Mutational analysis of a nanobody against a GyrI-like domain

The target is a GyrI-like domain-containing protein from Bacillaceae: MSYDILTLAAYRAIGLKWEGTFSEIVPNLKNVIQQMEDRADELEHKINSNIQLGLSYHTIENGFVHYAVYEVSEEQEIPDGMMEIKVPERTYV

The starting nanobody, numbered sequentially along its chain, is: QVQLVESGGGLVQPGGSLRLSCVASGFTVSDFSMNWFRQAPGKEREFVAGVARKGGTPYYADSVKGRFTVSRDDAKNTVYLQMNSLKPEDTGVYYCKRQRRGGVPALWGQGTQVTVSS

Structure prediction before any mutation:
């Protein structure tokens, strides 16, 4: 058996934050993902305009935070209601 | 010339309703995402709600979800904000904004006053 090691560089992304409890997922999470898709053309310099990233973090009790975002190559004016995140370098095995 | 003109503000009791209108001239509203902002005295403007160019998808700030509804009437070149269950915290000047797109800059209206008096 061989193992592949994958290191992804740090990157910048812009989009929508949703947070809530597990009981609030339907329909709210789907709506945030769709909203970001519908607003994707407000972003400039998307690395891949066909790929919306979903980043989920269990940083709240009985729920999570989800970022519906697109990777971008440089700073830009943040569209209304959106936010920028910086995702650190990650190594995968 | 291009402009946005808001109307429909006024004085209302808590729990009441108001419907704001934003009439656009010189451009087609369906070519842009259109947003509502509000500004309370002594505070910065804050995002309230918007309607996306693509699909006319509405989106809302958390503080107004379930109480406010944004919509767009392409035939009248107008964006609406239906405000229900109004609270004193909703008091402020409400502005319509055309979101920038490509080389076309953002455009702001003059604002309409909403006062929710307890």
């Amino acid at each position: 058996m061989s193992y592949d090691i994958l290191t992804l560089a740090a990157y910048r992304a812009i989009g929508l934050k949703w947070e809530g409890t597990f009981s609030e997922i339907v329909p709210n999470l789907k709506n945030v993902i769709q909203q970001m898709e519908d607003r994707a053309d407000e972003l400039e310099h998307k690395i891949n305009s066909n790929i919306q990233l979903g980043l989920s973090y269990h940083t709240i009790e009985n729920g999570f935070v989800h970022y519906a975002v697109y990777e971008v190559s440089e700073e830009q004016e943040i569209p209304d209601g959106m936010m920028e995140i910086k995702v650190p370098e990650r190594t995968y095995v | 010339q291009v402009q946005l003109v808001e109307s429909g503000g006024g004085l209302v009791q808590p729990g009441g309703s108001l419907r704001l209108s934003c009439v656009a001239s010189g451009f087609t509203v369906s070519d842009f995402s259109m947003n509502w902002f509000r500004q309370a005295p002594g505070k910065e403007r804050e995002f309230v709600a918007g309607v996306a160019r693509k699909g006319g998808t509405p989106y809302y700030a958390d503080s107004v979800k379930g109480r406010f509804t944004v919509s767009r009437d392409d035939a009248k070149n107008t964006v609406y904000l239906q405000m229900n269950s109004l609270k004193p915290e909703d008091t402020g000047v409400y502005y319509c904004k055309r979101q920038r797109r490509g080389g076309v800059p953002a455009l702001w209206g003059q604002g309409t006053q909403v006062t929710v008096s307890s």

All structures and binding outcomes described here are computational predictions, and none has been measured.

Carrying tyrosine in place of Ser33, leucine in place of Ala52 and leucine in place of Arg100, the binder is predicted to bind worse than the parent sequence, here the starting nanobody. Ser33 in CDR1 originally hydrogen-bonds to target Glu42, Ala52 in CDR2 grazes target Asp38 and Arg39, and Arg100 in CDR3 forms salt bridges with target Glu44 and Glu77. The variant has no reliable placement, perhaps because of added bulk or lost charge pairing.

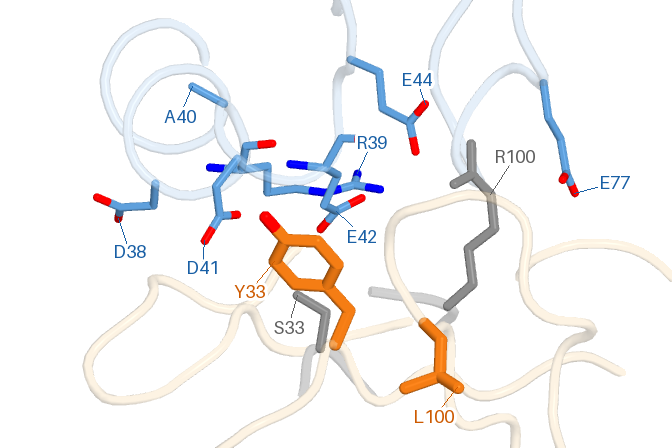
Tyrosine at 33 and leucine at 100 are overlaid on the parent pose near target Glu42, Glu44 and Glu77, with old side chains gray, new ones orange and target residues blue. The close-ups each come from a single predicted structure, whose polar contacts are dashed; the discussion ignores those that don't recur across predictions.

Provided isoleucine replaces Ser33 and tyrosines replace Arg53 and Thr57, the binder's hold is expected to loosen. The original residues make polar contacts with three carboxylates on a target helix, Glu42, Asp41 and Asp38 respectively. Greasier side chains plausibly suit this acidic face poorly, although no dependable pose emerges to show it.

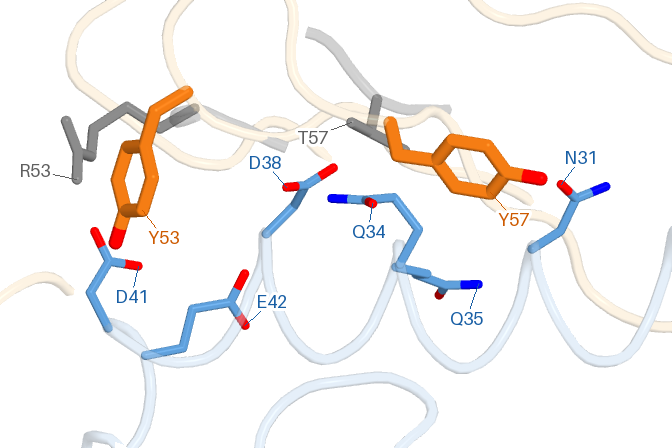
Tyrosines at 53 and 57 are overlaid on the parent pose near target Gln35, Asp38 and Asp41.

What proline in place of Ala52 and tyrosine in place of Lys54 do is reduce predicted binding. Both CDR2 positions lie by target Asp38 in the parent, and the variant's orientation is uncertain. Proline may distort the loop, but the two mutations cannot be judged separately.

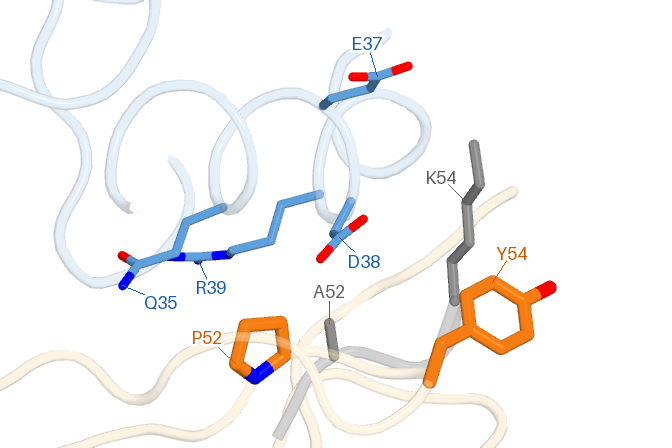
Proline at 52 and tyrosine at 54 are shown with target Gln35, Asp38 and Arg39.

As for glycine in place of Lys54 alone, the binder ends up binding worse in the prediction and adopts no well-defined pose. Glycine removes the side chain that rests on target Asp38 and makes the backbone more flexible, either of which could matter.

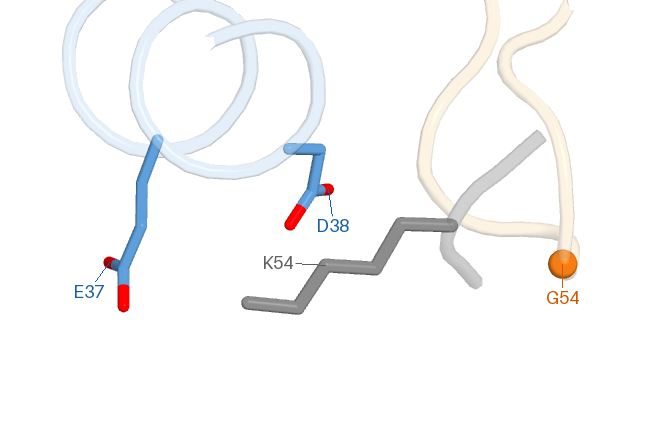
Glycine at 54 is overlaid on the parent pose near target Glu37 and Asp38.

The next variant has arginine in place of Gly55, glutamine in place of Arg101 and proline in place of Gly102, and is predicted to bind far better. None of the original three touches the target consistently. In a shifted pose, Arg55 in CDR2 hydrogen-bonds to target Gln34 and forms salt bridges with Glu37 and Asp38, while in CDR3 Pro102 lies against target Glu42 and Glu44 and Gln101 brushes the helix. Binder Ser33 gains a hydrogen bond to target Arg39, though Thr57 leaves target Asp38. Arginine suits these acids and proline may steady its loop, but the credit is shared. This variant becomes the parent sequence.

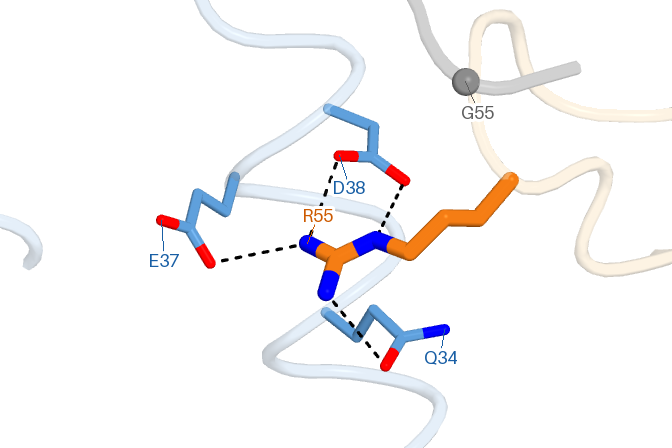
Arginine at 55 is shown with target Gln34, Glu37 and Asp38.

Against this parent, glycine in place of Pro58 is predicted to make a better binder. The CDR2 proline has no lasting contact, whereas glycine forms a backbone hydrogen bond with target Gln35, probably because the freed backbone can adjust to the helix. Framework Phe47 gains contact with target Asp80 and Gly81, and Ala52 with target Gln35, although Arg55 loses its hydrogen bond to target Gln34. The mutation is carried forward.

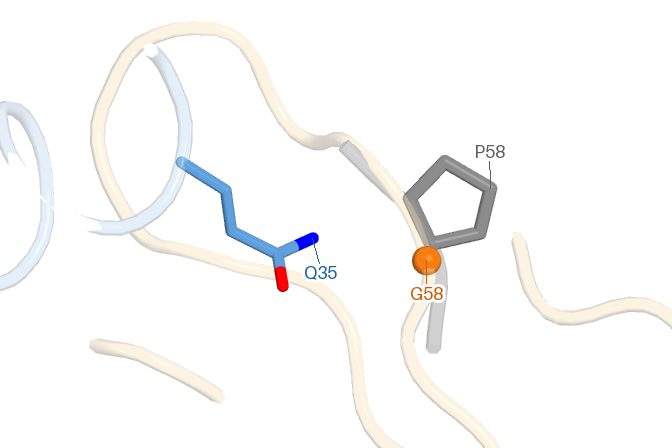
Glycine at 58 is shown with target Gln35.

Carrying aspartate in place of Ser33, arginine in place of Asn35 and tyrosine in place of Arg55, the binder is predicted to bind far worse. In the parent, Ser33 hydrogen-bonds to target Arg39 and Glu42, Asn35 hydrogen-bonds to target Asp80, and Arg55 lies along the helix. No credible pose remains. Aspartate might repel Glu42, and arginine, despite a charge that complements Asp80, may be too long.

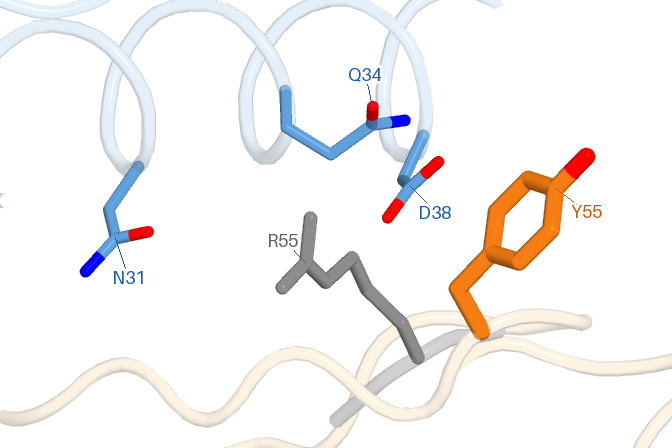
Tyrosine at 55 is shown with target Asn31, Gln34 and Asp38.

Provided aspartates replace both Ala52 and Arg53, the modelled hold loosens greatly. Ala52 normally sits against target Gln35 and Arg39, and Arg53 pairs with target Asp41 and hydrogen-bonds to the backbone of Asp38. The variant cannot be positioned reliably, as might be expected when two carboxylates face an acidic helix.

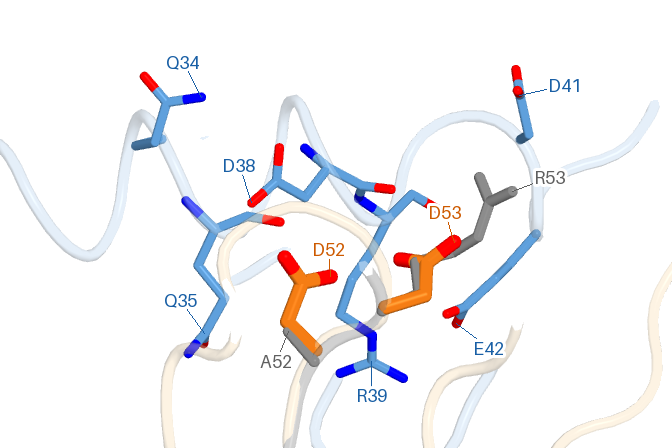
Aspartates at 52 and 53 are overlaid on the parent pose near target Asp38, Arg39 and Asp41.

What valine in place of Tyr59 does is sharply reduce predicted binding. The tyrosine reaches from CDR2 to both the target helix, at Gln35 and Arg39, and a target loop, at Gly81. Valine touches only Gln35, and binder Thr57 and Gly58 lose their hydrogen bonds to that residue. The broad ring thus appears to span the two surfaces and support its neighbours.

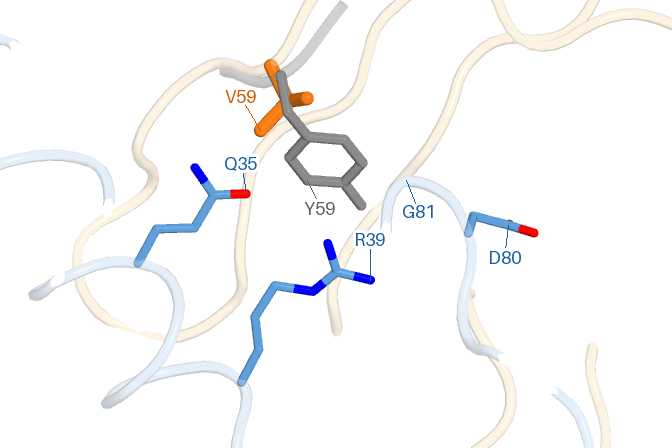
Valine at 59 is shown with target Gln35, Arg39 and Gly81.

As for aspartate in place of Ala52, lysine in place of Tyr59 and lysine in place of Pro102, the binder ends up with far weaker predicted binding and no settled pose. The mutations disturb close packing on target Gln35 and Arg39 and on Glu42 and Glu44 at once, so none can be singled out.

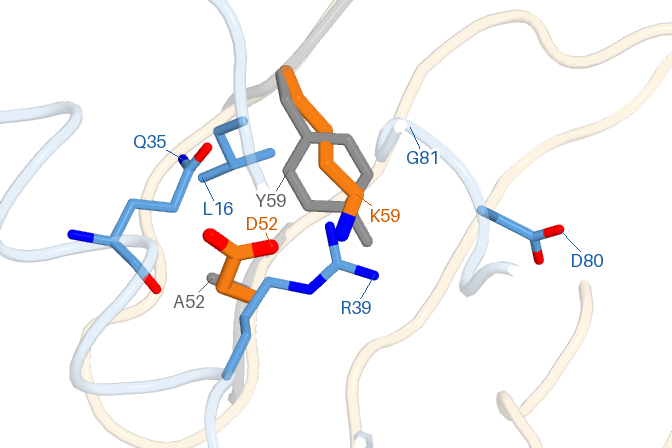
Lysine at 59 and aspartate at 52 are overlaid on the parent pose near target Gln35, Arg39 and Gly81.

With arginine in place of Tyr59 and threonine in place of Pro102, the prediction is that the variant binds far worse. Both rings that lie against the target are gone, and the complex is poorly defined. Arginine at 59 would also face target Arg39, so a positive charge need not suit every part of this acidic site.

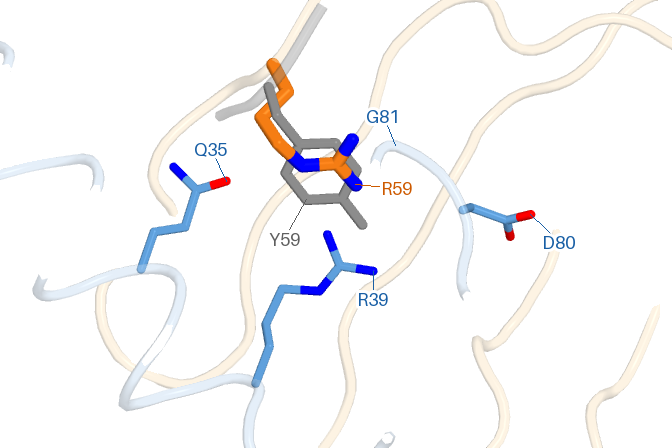
Arginine at 59 is shown with target Gln35, Arg39 and Asp80.

Against the parent sequence, serine in place of Asn35 is predicted to leave a far poorer binder. This CDR1 position still touches and hydrogen-bonds to target Asp80, so its own contacts do not explain the result. Elsewhere, binder Ser33 and Arg53 lose hydrogen bonds to the helix, and binder Asp62 approaches the like-charged target Glu19. The shorter side chain may keep its bond at the cost of the wider fit.

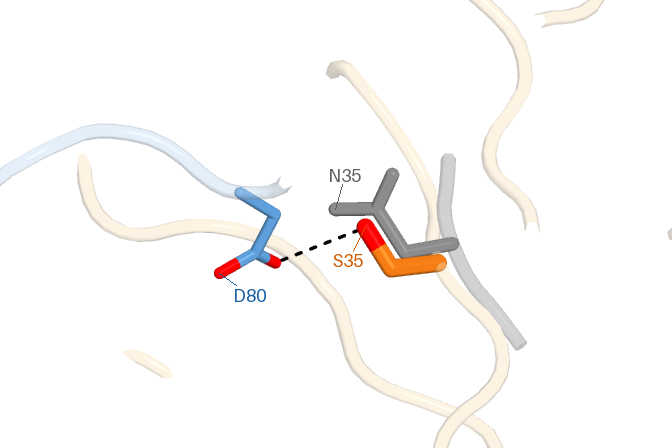
Serine at 35 is shown with target Asp80.

Carrying tyrosine in place of Gln99 and asparagine in place of Pro102, the binder is expected to bind far worse. Tyrosine preserves the packing of this CDR3 position on target Glu42 and Pro79 but lacks the glutamine's hydrogen bond to the Asp80 backbone. Asparagine merely skims target Asp41, giving up the proline's contacts. Binder Asn35 also loses target Asp80, which suggests that the damage spreads beyond CDR3.

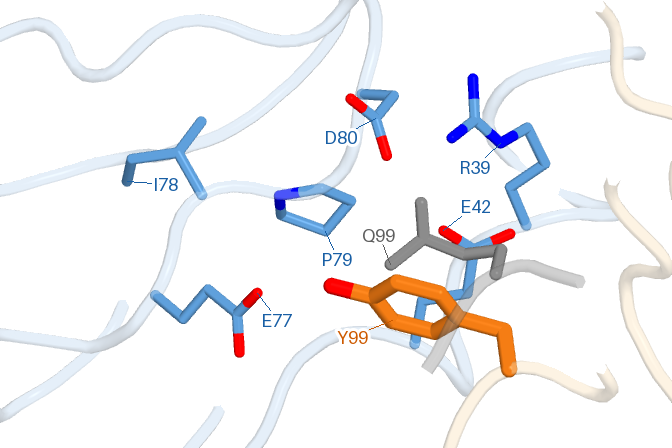
Tyrosine at 99 is shown with target Glu42, Pro79 and Asp80.

Provided tyrosine replaces Lys54 and lysine replaces Arg100, the predicted hold stays about the same. Tyrosine rests on target Asp38 as lysine does, suggesting that packing matters more than charge at 54. Lys100 keeps the salt bridge to target Glu77 but not to Glu44, and binder Arg53 loses its bridge to target Asp41, with little apparent cost. The parent sequence is retained.

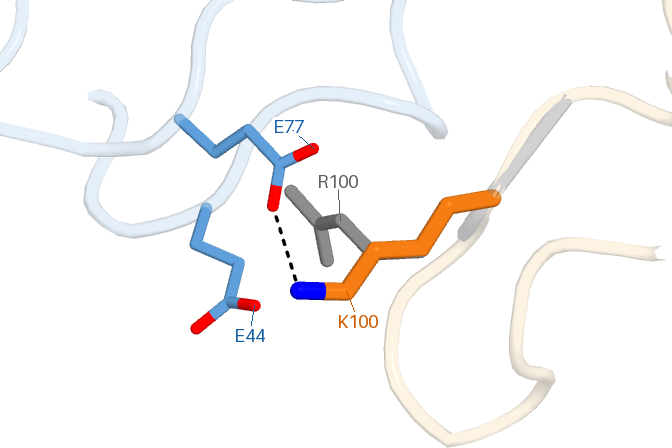
Lysine at 100 is shown with target Glu44 and Glu77.

What lysine in place of Arg53 and serine in place of Thr57 do is improve predicted binding. Lys53 retains contact with target Asp38 and the salt bridge to Asp41, while giving up Arg39 and the bond to the Asp38 backbone. Ser57 still hydrogen-bonds to target Gln35, though no longer through its backbone, and binder Gln101 gains packing on target Glu42. The contacts do not clearly account for the gain, although slimmer side chains may fit more easily. Both mutations enter the parent sequence.

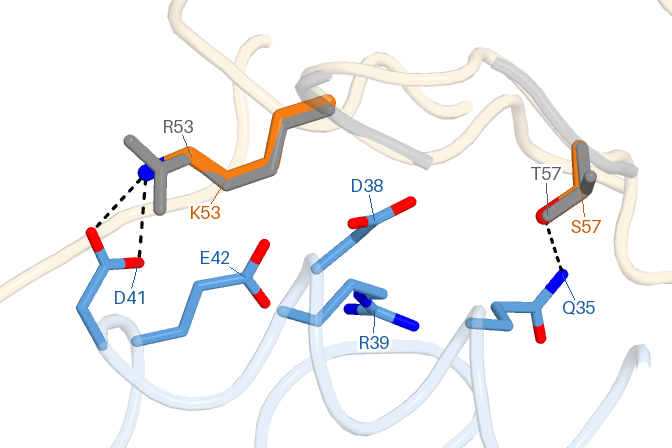
Lysine at 53 and serine at 57 are shown with target Gln35, Asp38 and Asp41.

As for threonine in place of Arg55 and arginine in place of Pro102, the binder ends up binding far worse in the model. Threonine hydrogen-bonds to target Asp38 but cannot replace the salt bridges to Glu37 and Asp38. Arg102 trades packing on target Glu42 and Glu44 for a backbone hydrogen bond with Asp41, and brings its charge close to target Lys46. Lost attraction and new repulsion may both contribute.

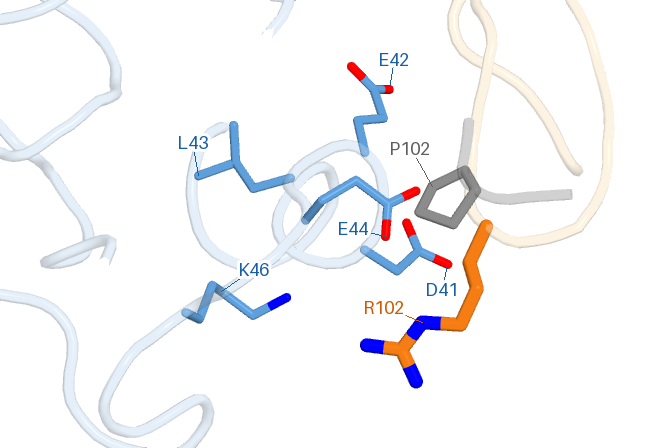
Arginine at 102 is shown with target Asp41, Glu42, Glu44 and Lys46.

With asparagine in place of Lys53 and histidine in place of Lys97, the variant is predicted to bind far worse. Lys53 pairs with target Asp41, and Lys97 in CDR3 with target Asp80, whereas neither shorter, largely neutral replacement keeps a stable contact. The pose moves, and binder Asn35 and Phe47 lose contacts with target Asp80 and Gly81 respectively, consistent with one or both lysines anchoring the complex.

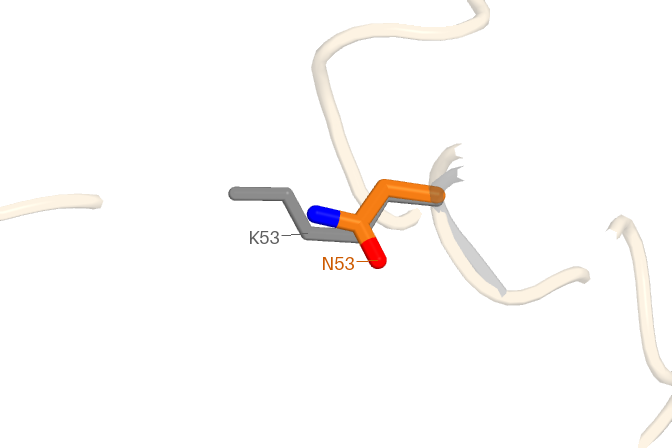
Asparagine at 53 is shown with the old binder laid onto the new pose, with no target residue near enough to be drawn.

Against the parent sequence, arginine in place of Gln99 is predicted to give a far poorer binder, with no trustworthy pose. Glutamine fits between target Glu42 and Pro79 and hydrogen-bonds to the Asp80 backbone. Since the variant with tyrosine here also fares badly, a larger side chain probably disrupts this fit, even when its charge complements nearby acids.

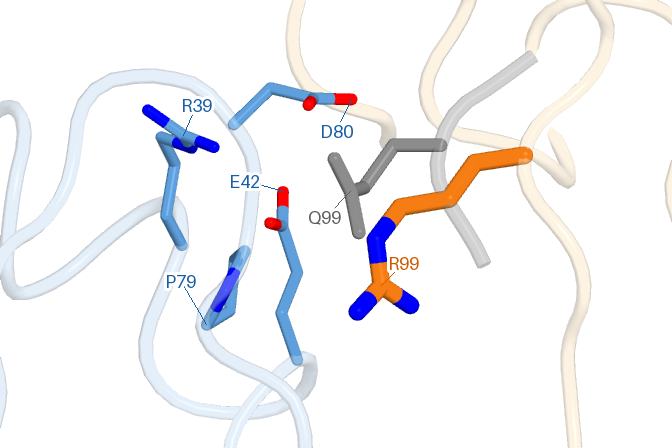
Arginine at 99 is shown with target Arg39, Glu42, Pro79 and Asp80.

Carrying methionine in place of Ala52, tyrosine in place of Lys54 and leucine in place of Gly58, the binder is predicted to bind far worse, and its placement is unresolved. Tyrosine at 54 is tolerated in an earlier variant, so suspicion falls on added bulk at 52 and 58, where the small parent residues meet target Gln35.

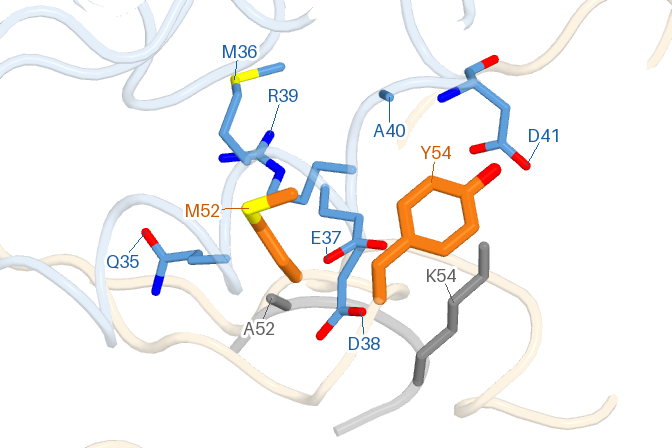
Methionine at 52 and tyrosine at 54 are overlaid on the parent pose near target Gln35, Asp38 and Arg39.

The best design overall has Lys53, Arg55, Ser57, Gly58, Gln101 and Pro102 as its mutations, and is predicted to bind far better than the starting nanobody, with a confidently modelled interface. Its sequence is: QVQLVESGGGLVQPGGSLRLSCVASGFTVSDFSMNWFRQAPGKEREFVAGVAKKRGSGYYADSVKGRFTVSRDDAKNTVYLQMNSLKPEDTGVYYCKRQRQPGVPALWGQGTQVTVSS

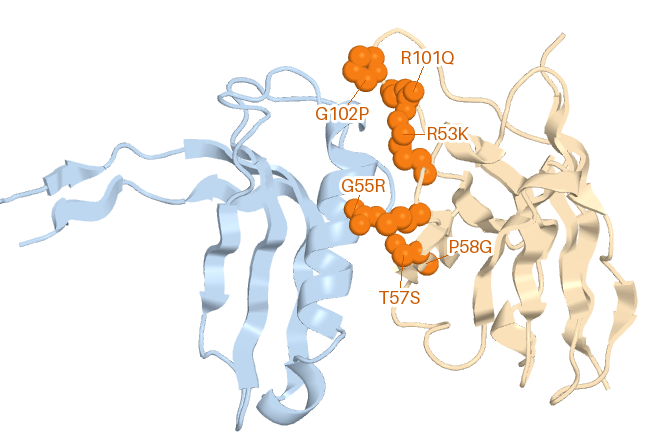
The final complex is shown with the target pale blue, the binder pale orange and the side chains that differ from the start as orange spheres.

The predictions favor a binder that spans the target helix from Gln34 to Glu42 and the loop from Glu77 to Gly81, with long, positive side chains at particular acids. Binder Lys53 meets target Asp41, Arg55 meets Glu37 and Asp38, Lys97 meets Asp80, and arginine or lysine at 100 meets Glu77. Between these, the models prefer closely fitted neutral residues. Single mutations give the clearest support to binder Asn35 and Gln99 at target Asp80, to Tyr59 across target Gln35, Arg39 and Gly81, and to glycine over proline at 58. Small residues at binder positions 33, 52 and 57, proline at 102 and a substantial side chain at 54 also appear suitable, though this evidence comes mostly from combined mutations, and framework Phe37 and Phe47 touch target Asp80 but are untested. The predictions disfavor acidic side chains facing the helix, extra bulk at the small positions or at 99, and positive charge beside target Arg39 or Lys46.